Engineer: A lone tryptophan sits in a loop between this target's helices. What is the protein, and what are we starting from?

Analyst: It is a WXG100 family type VII secretion target from Streptosporangiaceae, possibly one domain of it.

The target sequence is: MTREQVEQALRRAERLADQARTSLDRAVALMSQNVWTGPAAQRFGHELTGQRQVLLTACTEAVDELRALLARTPMDNPG

The starting design, a 71-residue helical minibinder, is: SLEEKIANLKEKAETLEEFIEALKELLEIAREIGKKKFEKVFKNFIEFLKDAKEEVEEAIEEVKEELAAEQ

Predicted structure:
Amino acid sequence: MTREQVEQALRRAERLADQARTSLDRAVALMSQNVWTGPAAQRFGHELTGQRQVLLTACTEAVDELRALLARTPMDNPG
Amino acid sequence: SLEEKIANLKEKAETLEEFIEALKELLEIAREIGKKKFEKVFKNFIEFLKDAKEEVEEAIEEVKEELAAEQ
Repeated sequence: MTREQVEQALRRAERLADQARTSLDRAVALMSQNVWTGPAAQRFGHELTGQRQVLLTACTEAVDELRALLARTPMDNPG
Repeated sequence: SLEEKIANLKEKAETLEEFIEALKELLEIAREIGKKKFEKVFKNFIEFLKDAKEEVEEAIEEVKEELAAEQ
């Protein structure tokens, strides 16, 4: 990958990670409204809460891996 | 009201779909950078959310049947 391709992938990953976190927070908030209830809703709420950190960690690590790749890619676009 | 329940459940289904779409894009990025660990996490989450969306859609149909029975 060129440096420009890595930079574009990093910016895209940062946007998508933020979208995923926002969507996760919205889903958690919707579960708190108690409109959908019963055993299926309880299983989903439990699984979502238990899996939240796994998702956020994967997003953070993916972004960090792209930042590390950028640092290893030769700089040929100064400022 | 049952109509409000349907609207709120539809909003949940739409939120889950948006979440799934964002994760599909992240899965593509994980594939491009060759990180199998991240691919597995995103793929598993997508499947979990698809199952949850199906359950919400089933709940919508149950409320619709209940609404029809009241009218």

All structures and effects on binding here are computed rather than measured. Each mutant alters the baseline, meaning the best binder so far.

Engineer: In the binder's second helix, Phe45 lies against target Leu48, Gln51 and Leu55. Can I order phenylalanine 45 to threonine without worrying about losing binding?

Analyst: No, binding is predicted to drop, so Phe45 stays. The mutant cannot be placed reliably on the target. Small, polar threonine probably fails to cover the leucines as the ring does.

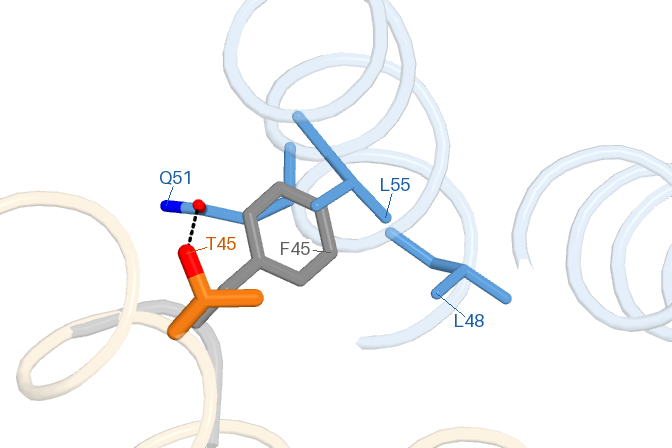
Phenylalanine 45 to threonine, with the old side chain gray, the new one orange, and target Leu48, Gln51 and Leu55 blue. The close-ups each come from a single predicted structure, whose polar contacts are dashed; the description keeps to bonds found in a majority of the models.

Engineer: In the first helix, Phe19 touches target Ser23, Leu24 and Leu55. Is phenylalanine 19 to leucine worse at binding than the baseline?

Analyst: No, it is predicted to be better, and becomes the baseline. Leu19 trades target Leu55 for Ala20, which binder Ala22 now also reaches. The smaller hydrophobic side chain may let the helices settle together.

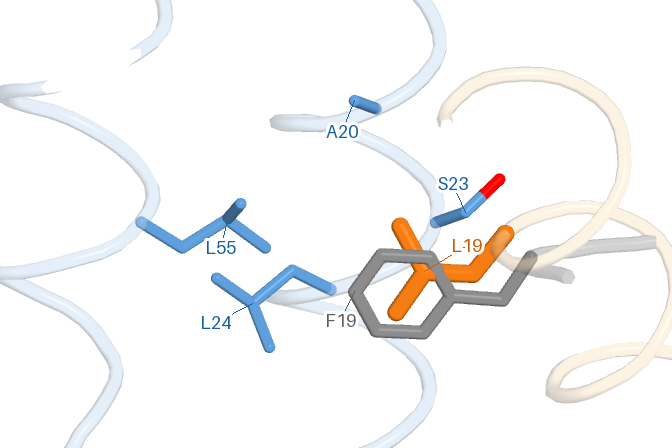
Phenylalanine 19 to leucine, beside target Ala20, Ser23, Leu24 and Leu55.

Engineer: Binder Glu18 forms a salt bridge with target Arg26. Is the effect of glutamate 18 to aspartate on affinity positive, negative or null?

Analyst: Null, as computed, so Glu18 remains. The shorter aspartate only grazes target Ser23, but binder Glu11 takes over the bridge, which may compensate.

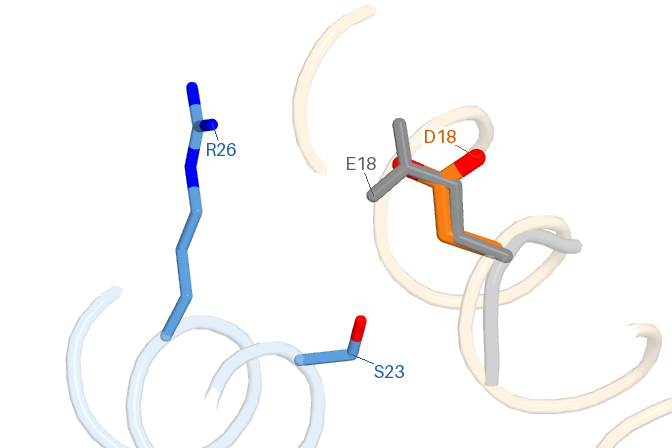
Glutamate 18 to aspartate, with target Ser23 and Arg26.

Engineer: Early in the second helix, Phe38 rests on target Glu61, Ala62 and Glu65. Does the phenylalanine 38 to proline mutant hold on more tightly?

Analyst: Seemingly yes, by a large predicted margin, and it is the new baseline. Pro38 meets target Ala58, while binder Ile33 gains target Ala62. Proline is often tolerated near a helix's start, and removing a bulky ring from beside the glutamates may allow a closer fit.

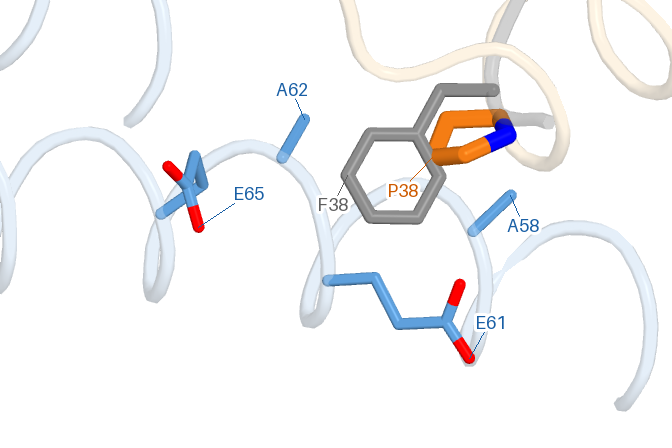
Phenylalanine 38 to proline, near target Ala58, Glu61, Ala62 and Glu65.

Engineer: Leu26, in the first helix, contacts target Leu16. If we introduce leucine 26 to tyrosine, should we expect the binder to improve?

Analyst: No, expect a steep decline, so Leu26 stays. No trustworthy bound arrangement emerges. Tyrosine's rigid ring and hydroxyl plausibly fit badly in this mostly nonpolar space between the target's helices.

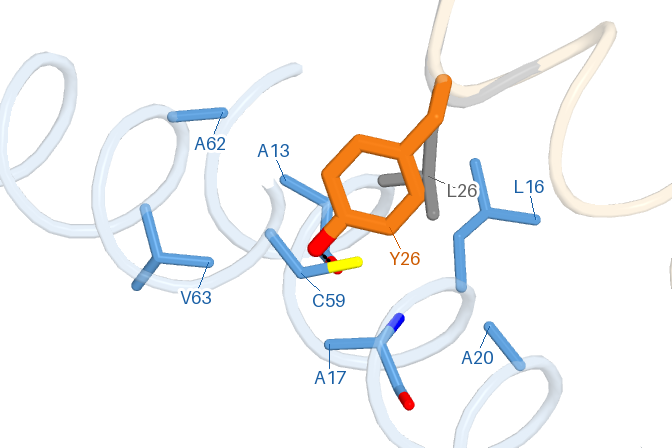
Leucine 26 to tyrosine, among target Ala13, Leu16, Cys59 and Ala62.

Engineer: Late in that helix, Ile33 touches target Ala62, Glu65 and Leu66. Can I safely order isoleucine 33 to alanine?

Analyst: No, predicted binding falls sharply, and Ile33 is kept. Of those partners, alanine retains only Glu65. Its methyl group seems too short to reach the hydrophobic patch.

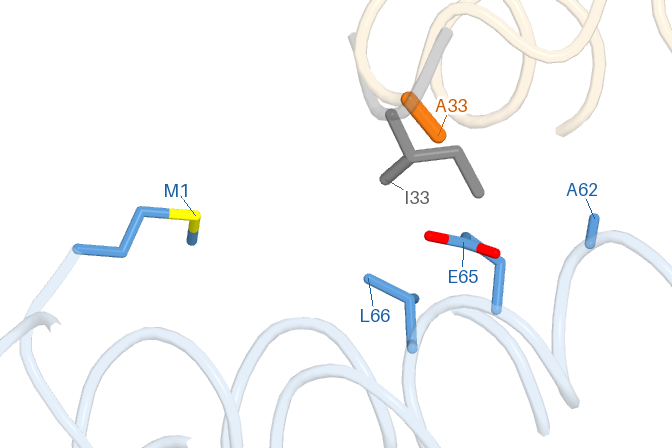
Isoleucine 33 to alanine, with target Ala62, Glu65 and Leu66.

Engineer: Ala52, in the second helix, sits against target Phe44. Does alanine 52 to glycine bind worse than the baseline?

Analyst: No, it is modelled as better and is carried forward. Gly52 merely brushes target Trp36 and Phe44. The contacts do not explain the gain, and glycine usually costs helix stability.

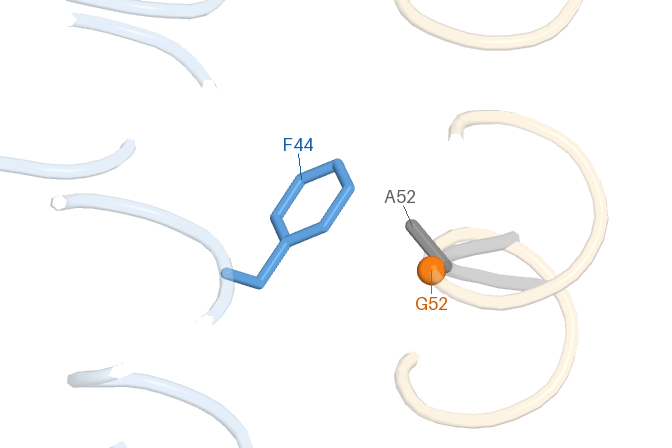
Alanine 52 to glycine, beside target Phe44.

Engineer: Consider lysine 12 to leucine, lysine 37 to arginine, valine 41 to isoleucine and glutamate 55 to glycine together. Lys12 hydrogen-bonds to target Leu30's backbone and touches Leu30, Met31 and Trp36. Lys37 pairs with target Glu61, Val41 meets target Val54, Leu55 and Ala58, and Glu55 lies on target Trp36. Is the effect positive, negative or null?

Analyst: Positive in the prediction, so all four enter the baseline. Leu12 loses the hydrogen bond but adds target Ala27 and Val35. Arg37 and Ile41 keep the same partners, and Gly55 hardly reaches the tryptophan. Leucine may suit that nonpolar patch better, but no single substitution can be credited.

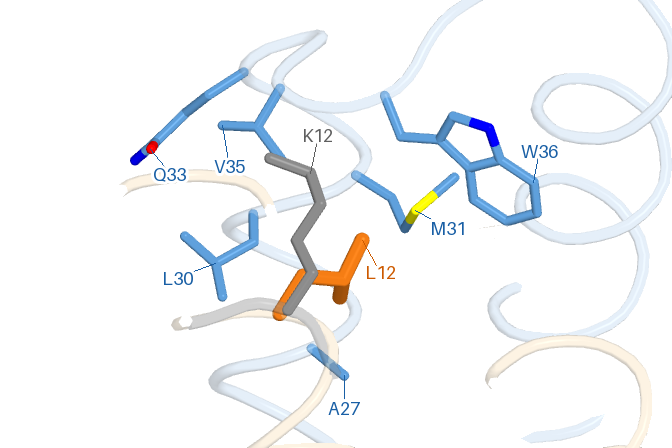
Lysine 12 to leucine, among target Ala27, Leu30, Met31, Val35 and Trp36.

Engineer: Binder Arg37 now lies along target Glu61 and forms a salt bridge with it. Does reverting arginine 37 to lysine tighten the hold?

Analyst: Seemingly not; the modelled grip stays similar, and Arg37 remains. Lysine keeps the bridge, suggesting that arginine contributes little to the combined gain.

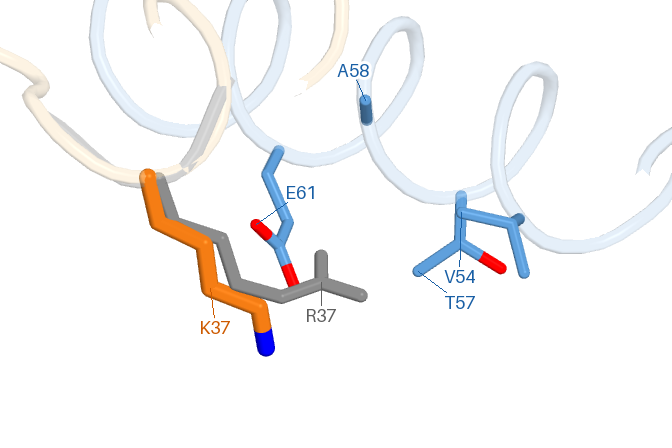
Arginine 37 to lysine, near target Thr57, Ala58 and Glu61.

Engineer: In the first helix, Asn8 touches target Val35, Leu9 target Trp36, Leu19 target Ala20, Ser23 and Leu24, and Leu23 target Leu55. Should we expect improvement from combining asparagine 8 to glycine, leucine 9 to tyrosine, leucine 19 to arginine and leucine 23 to asparagine?

Analyst: No, expect a large decline; none is kept. Tyr9 hydrogen-bonds to target Val35's backbone and Arg19 to target Ser23, but Arg19 loses target Leu24, and Gly8 and Asn23 scarcely reach their partners. Burying a charge at position 19 is a plausible cause, though it is not tested alone.

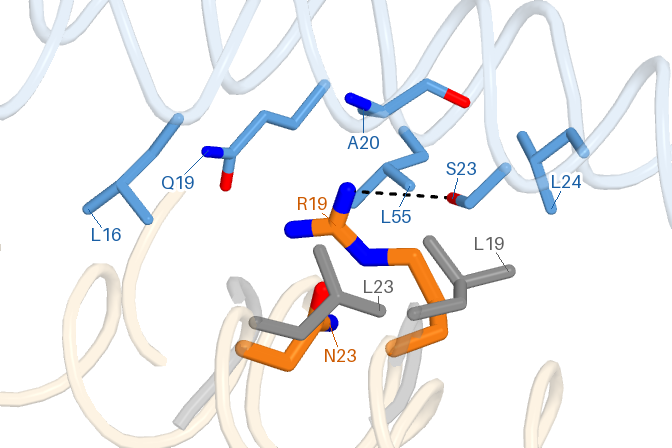
Leucine 19 to arginine and leucine 23 to asparagine, with target Ala20, Ser23, Leu24 and Leu55.

Engineer: Ala59, in the second helix, only skims target Trp36. Can I order alanine 59 to phenylalanine without losing binding?

Analyst: Yes, predicted binding holds steady, though the baseline keeps alanine. Phe59 rests on the tryptophan, while target Val35 exchanges binder Leu12 for Leu9. Packing around the loop may simply be redistributed.

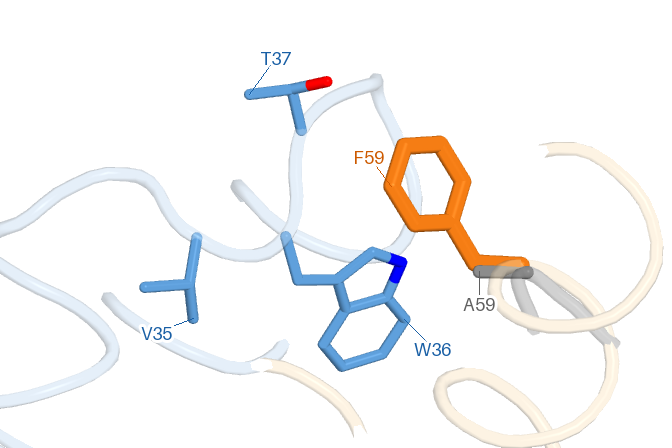
Alanine 59 to phenylalanine, beside target Val35, Trp36 and Thr37.

Engineer: Binder Glu11 pairs with target Arg26 and touches Leu30, Glu32 grazes target Met1, the loop's Lys35 meets target Glu65, and Phe48 covers target Phe44, Glu47 and Leu48. Is a mutant with glutamate 11 to tyrosine, glutamate 32 to glutamine, lysine 35 to arginine and phenylalanine 48 to serine worse?

Analyst: No, it is computed to be equivalent, and is not adopted. Ser48 gives up most of the ring's packing. On the target, Arg26 now hydrogen-bonds to Tyr11 and pairs with Glu18, Met1 contacts Gln32, and Glu65 forms a salt bridge with Arg35. Gains and losses may cancel.

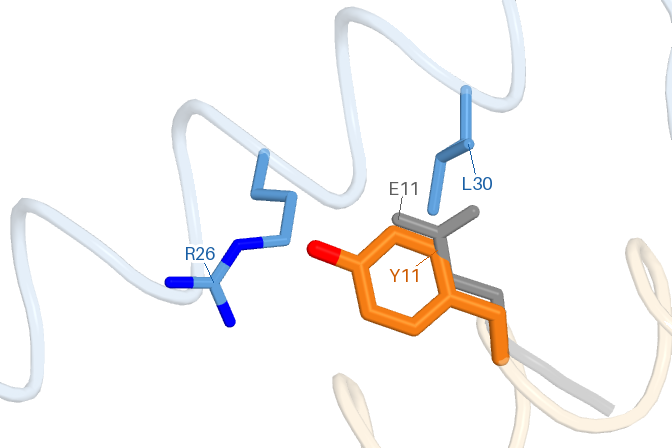
Glutamate 11 to tyrosine, with target Arg26 and Leu30.

Engineer: Given binder Arg37's salt bridge with target Glu61, is the effect of arginine 37 to asparagine positive, negative or null?

Analyst: Null by prediction, leaving the baseline unchanged. Asn37 hydrogen-bonds to the same glutamate, so a neutral polar partner appears sufficient.

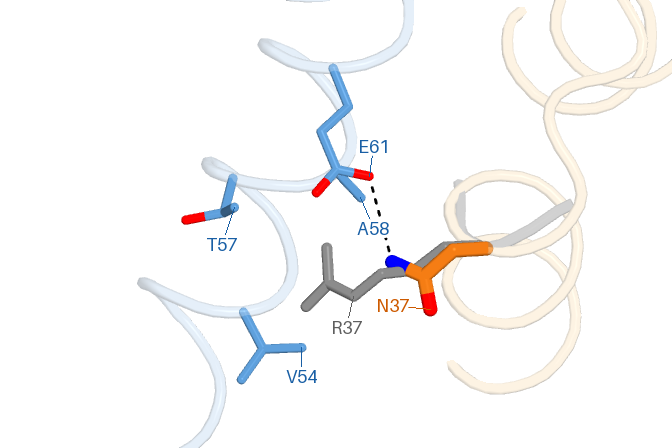
Arginine 37 to asparagine, near target Thr57, Ala58 and Glu61.

Engineer: Binder Leu26 currently touches target Ala13 and Leu16. Does the leucine 26 to methionine mutant hold on more tightly?

Analyst: Seemingly not; its computed grip is similar, so leucine stays. Methionine keeps both partners and adds target Cys59. A flexible nonpolar chain can apparently adapt where tyrosine cannot.

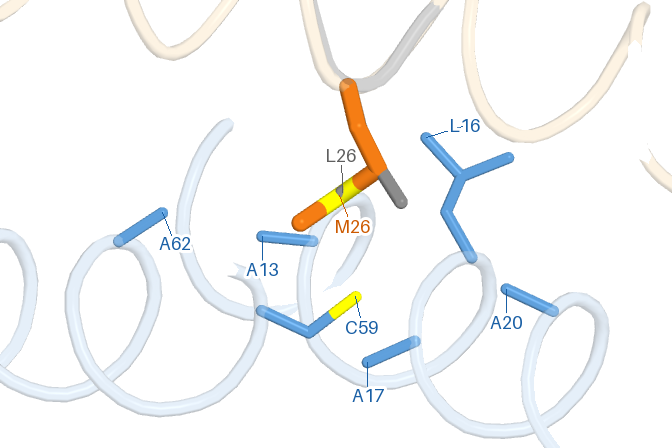
Leucine 26 to methionine, among target Ala13, Leu16 and Cys59.

Engineer: Binder Asn8 meets target Val35, and Leu12 spans target Ala27, Leu30, Met31, Val35 and Trp36. Leu19 touches target Ala20, Ser23 and Leu24, and Ile29 target Arg12 and Ala13. Should we expect improvement from asparagine 8 to valine, leucine 12 to histidine, leucine 19 to phenylalanine and isoleucine 29 to valine together?

Analyst: No, expect no meaningful change; the baseline stands. Val8 keeps its partner, His12 loses target Ala27 and Val35, Phe19 regains target Leu55, and Val29 makes only faint contact. Binder Lys5, Leu9 and Ala59 gain contacts on the target's loop, perhaps offsetting the return of the less favored phenylalanine.

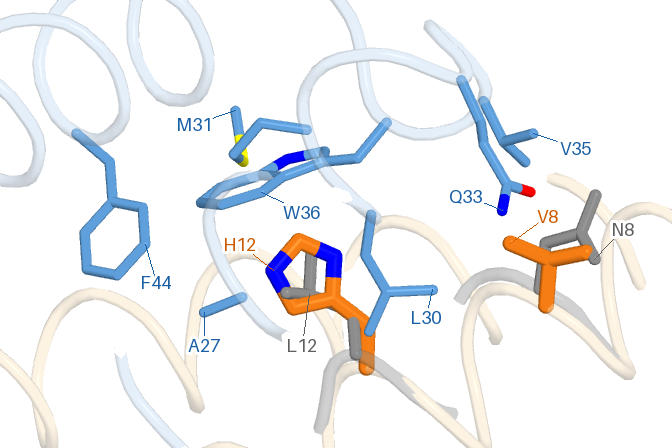
Leucine 12 to histidine and asparagine 8 to valine, with target Leu30, Met31, Val35 and Trp36.

Engineer: Binder Ile33 still lies against target Ala62, Glu65 and Leu66. Can I order isoleucine 33 to leucine without worry?

Analyst: Yes, binding is expected to hold steady, although isoleucine remains. Leucine loses target Ala62 but, unlike alanine, keeps Leu66, which may be the contact that matters.

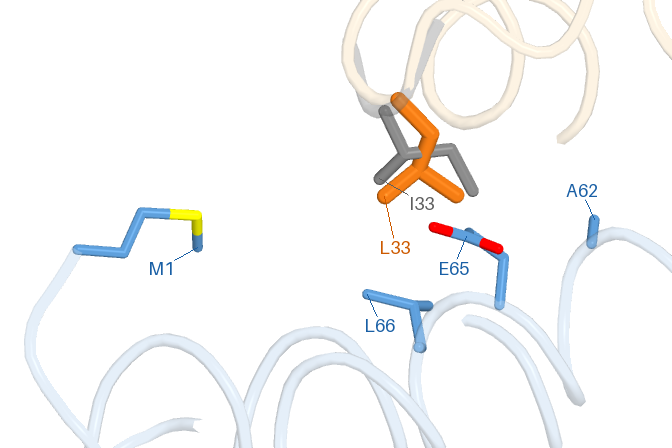
Isoleucine 33 to leucine, beside target Ala62, Glu65 and Leu66.

Engineer: Binder Leu23 contacts target Leu55. Is leucine 23 to glutamine worse than the baseline?

Analyst: No, it is predicted to be equivalent, and Leu23 is retained. Glutamine still reaches Leu55, though binder Ile41 loses that contact and binder Leu49 loses target Phe44. Its extra length over asparagine probably preserves some packing despite the polar tip.

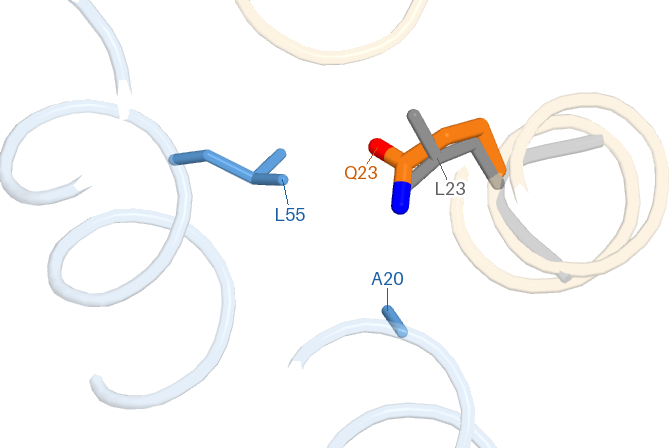
Leucine 23 to glutamine, with target Ala20 and Leu55.

Engineer: Binder Asn8 rests on target Val35. Is the effect of asparagine 8 to aspartate positive, negative or null?

Analyst: Null, as modelled, so Asn8 stays. Aspartate is similar in shape and keeps the contact, presumably leaving its charge exposed to water.

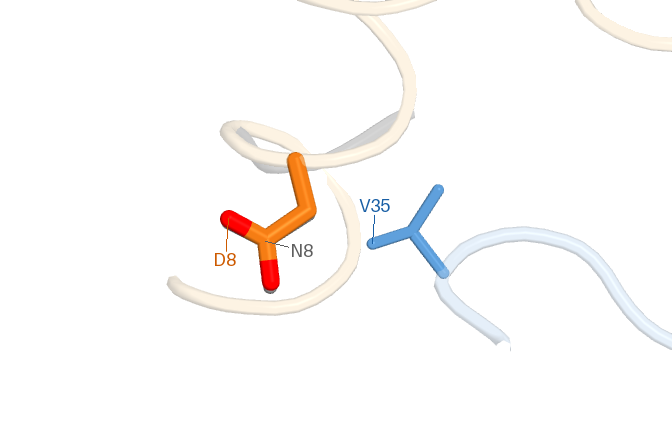
Asparagine 8 to aspartate, beside target Val35.

Engineer: Which design comes out best overall?

Analyst: The best design is: SLEEKIANLKELAETLEELIEALKELLEIAREIGKKRPEKIFKNFIEFLKDGKEGVEEAIEEVKEELAAEQ

Its substitutions leave Leu12, Leu19, Arg37, Pro38, Ile41, Gly52 and Gly55. It is predicted to bind far better than the starting design, with a confidently modelled interface.

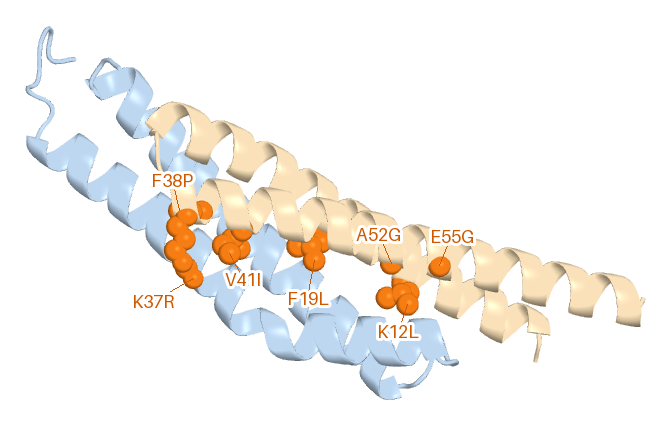
The whole final complex, with the target pale blue, the binder pale orange, and side chains that differ from the start as orange spheres.

Engineer: So what does this target want from a binder?

Analyst: The predictions favor a hydrophobic face with carefully sized side chains. On the first helix, that means leucine at 19 against target Ala20 and Leu24, leucine or methionine at 26 against target Ala13 and Leu16, and isoleucine or leucine at 33 reaching target Leu66. On the second, they favor Phe45 over target Leu55, proline over phenylalanine at 38, and glycine over alanine at 52.

Binder Leu9, Leu12 and Val56 surround target Trp36, and binder Ile41 and Phe42 cover target Leu55 and Ala58, though their individual contributions are not isolated. Binder Glu11, Glu25 and Arg37 complement target Arg26, Arg12 and Glu61 respectively, but position 37 does as well with lysine or asparagine, and positions 8, 18 and 23 also tolerate some polar substitutions.

The predictions argue against threonine at 45, alanine at 33, tyrosine at 26 and, less certainly, a buried charge at 19. They favor close fit over added bulk, since extra contacts at 26 or 59 bring no expected gain.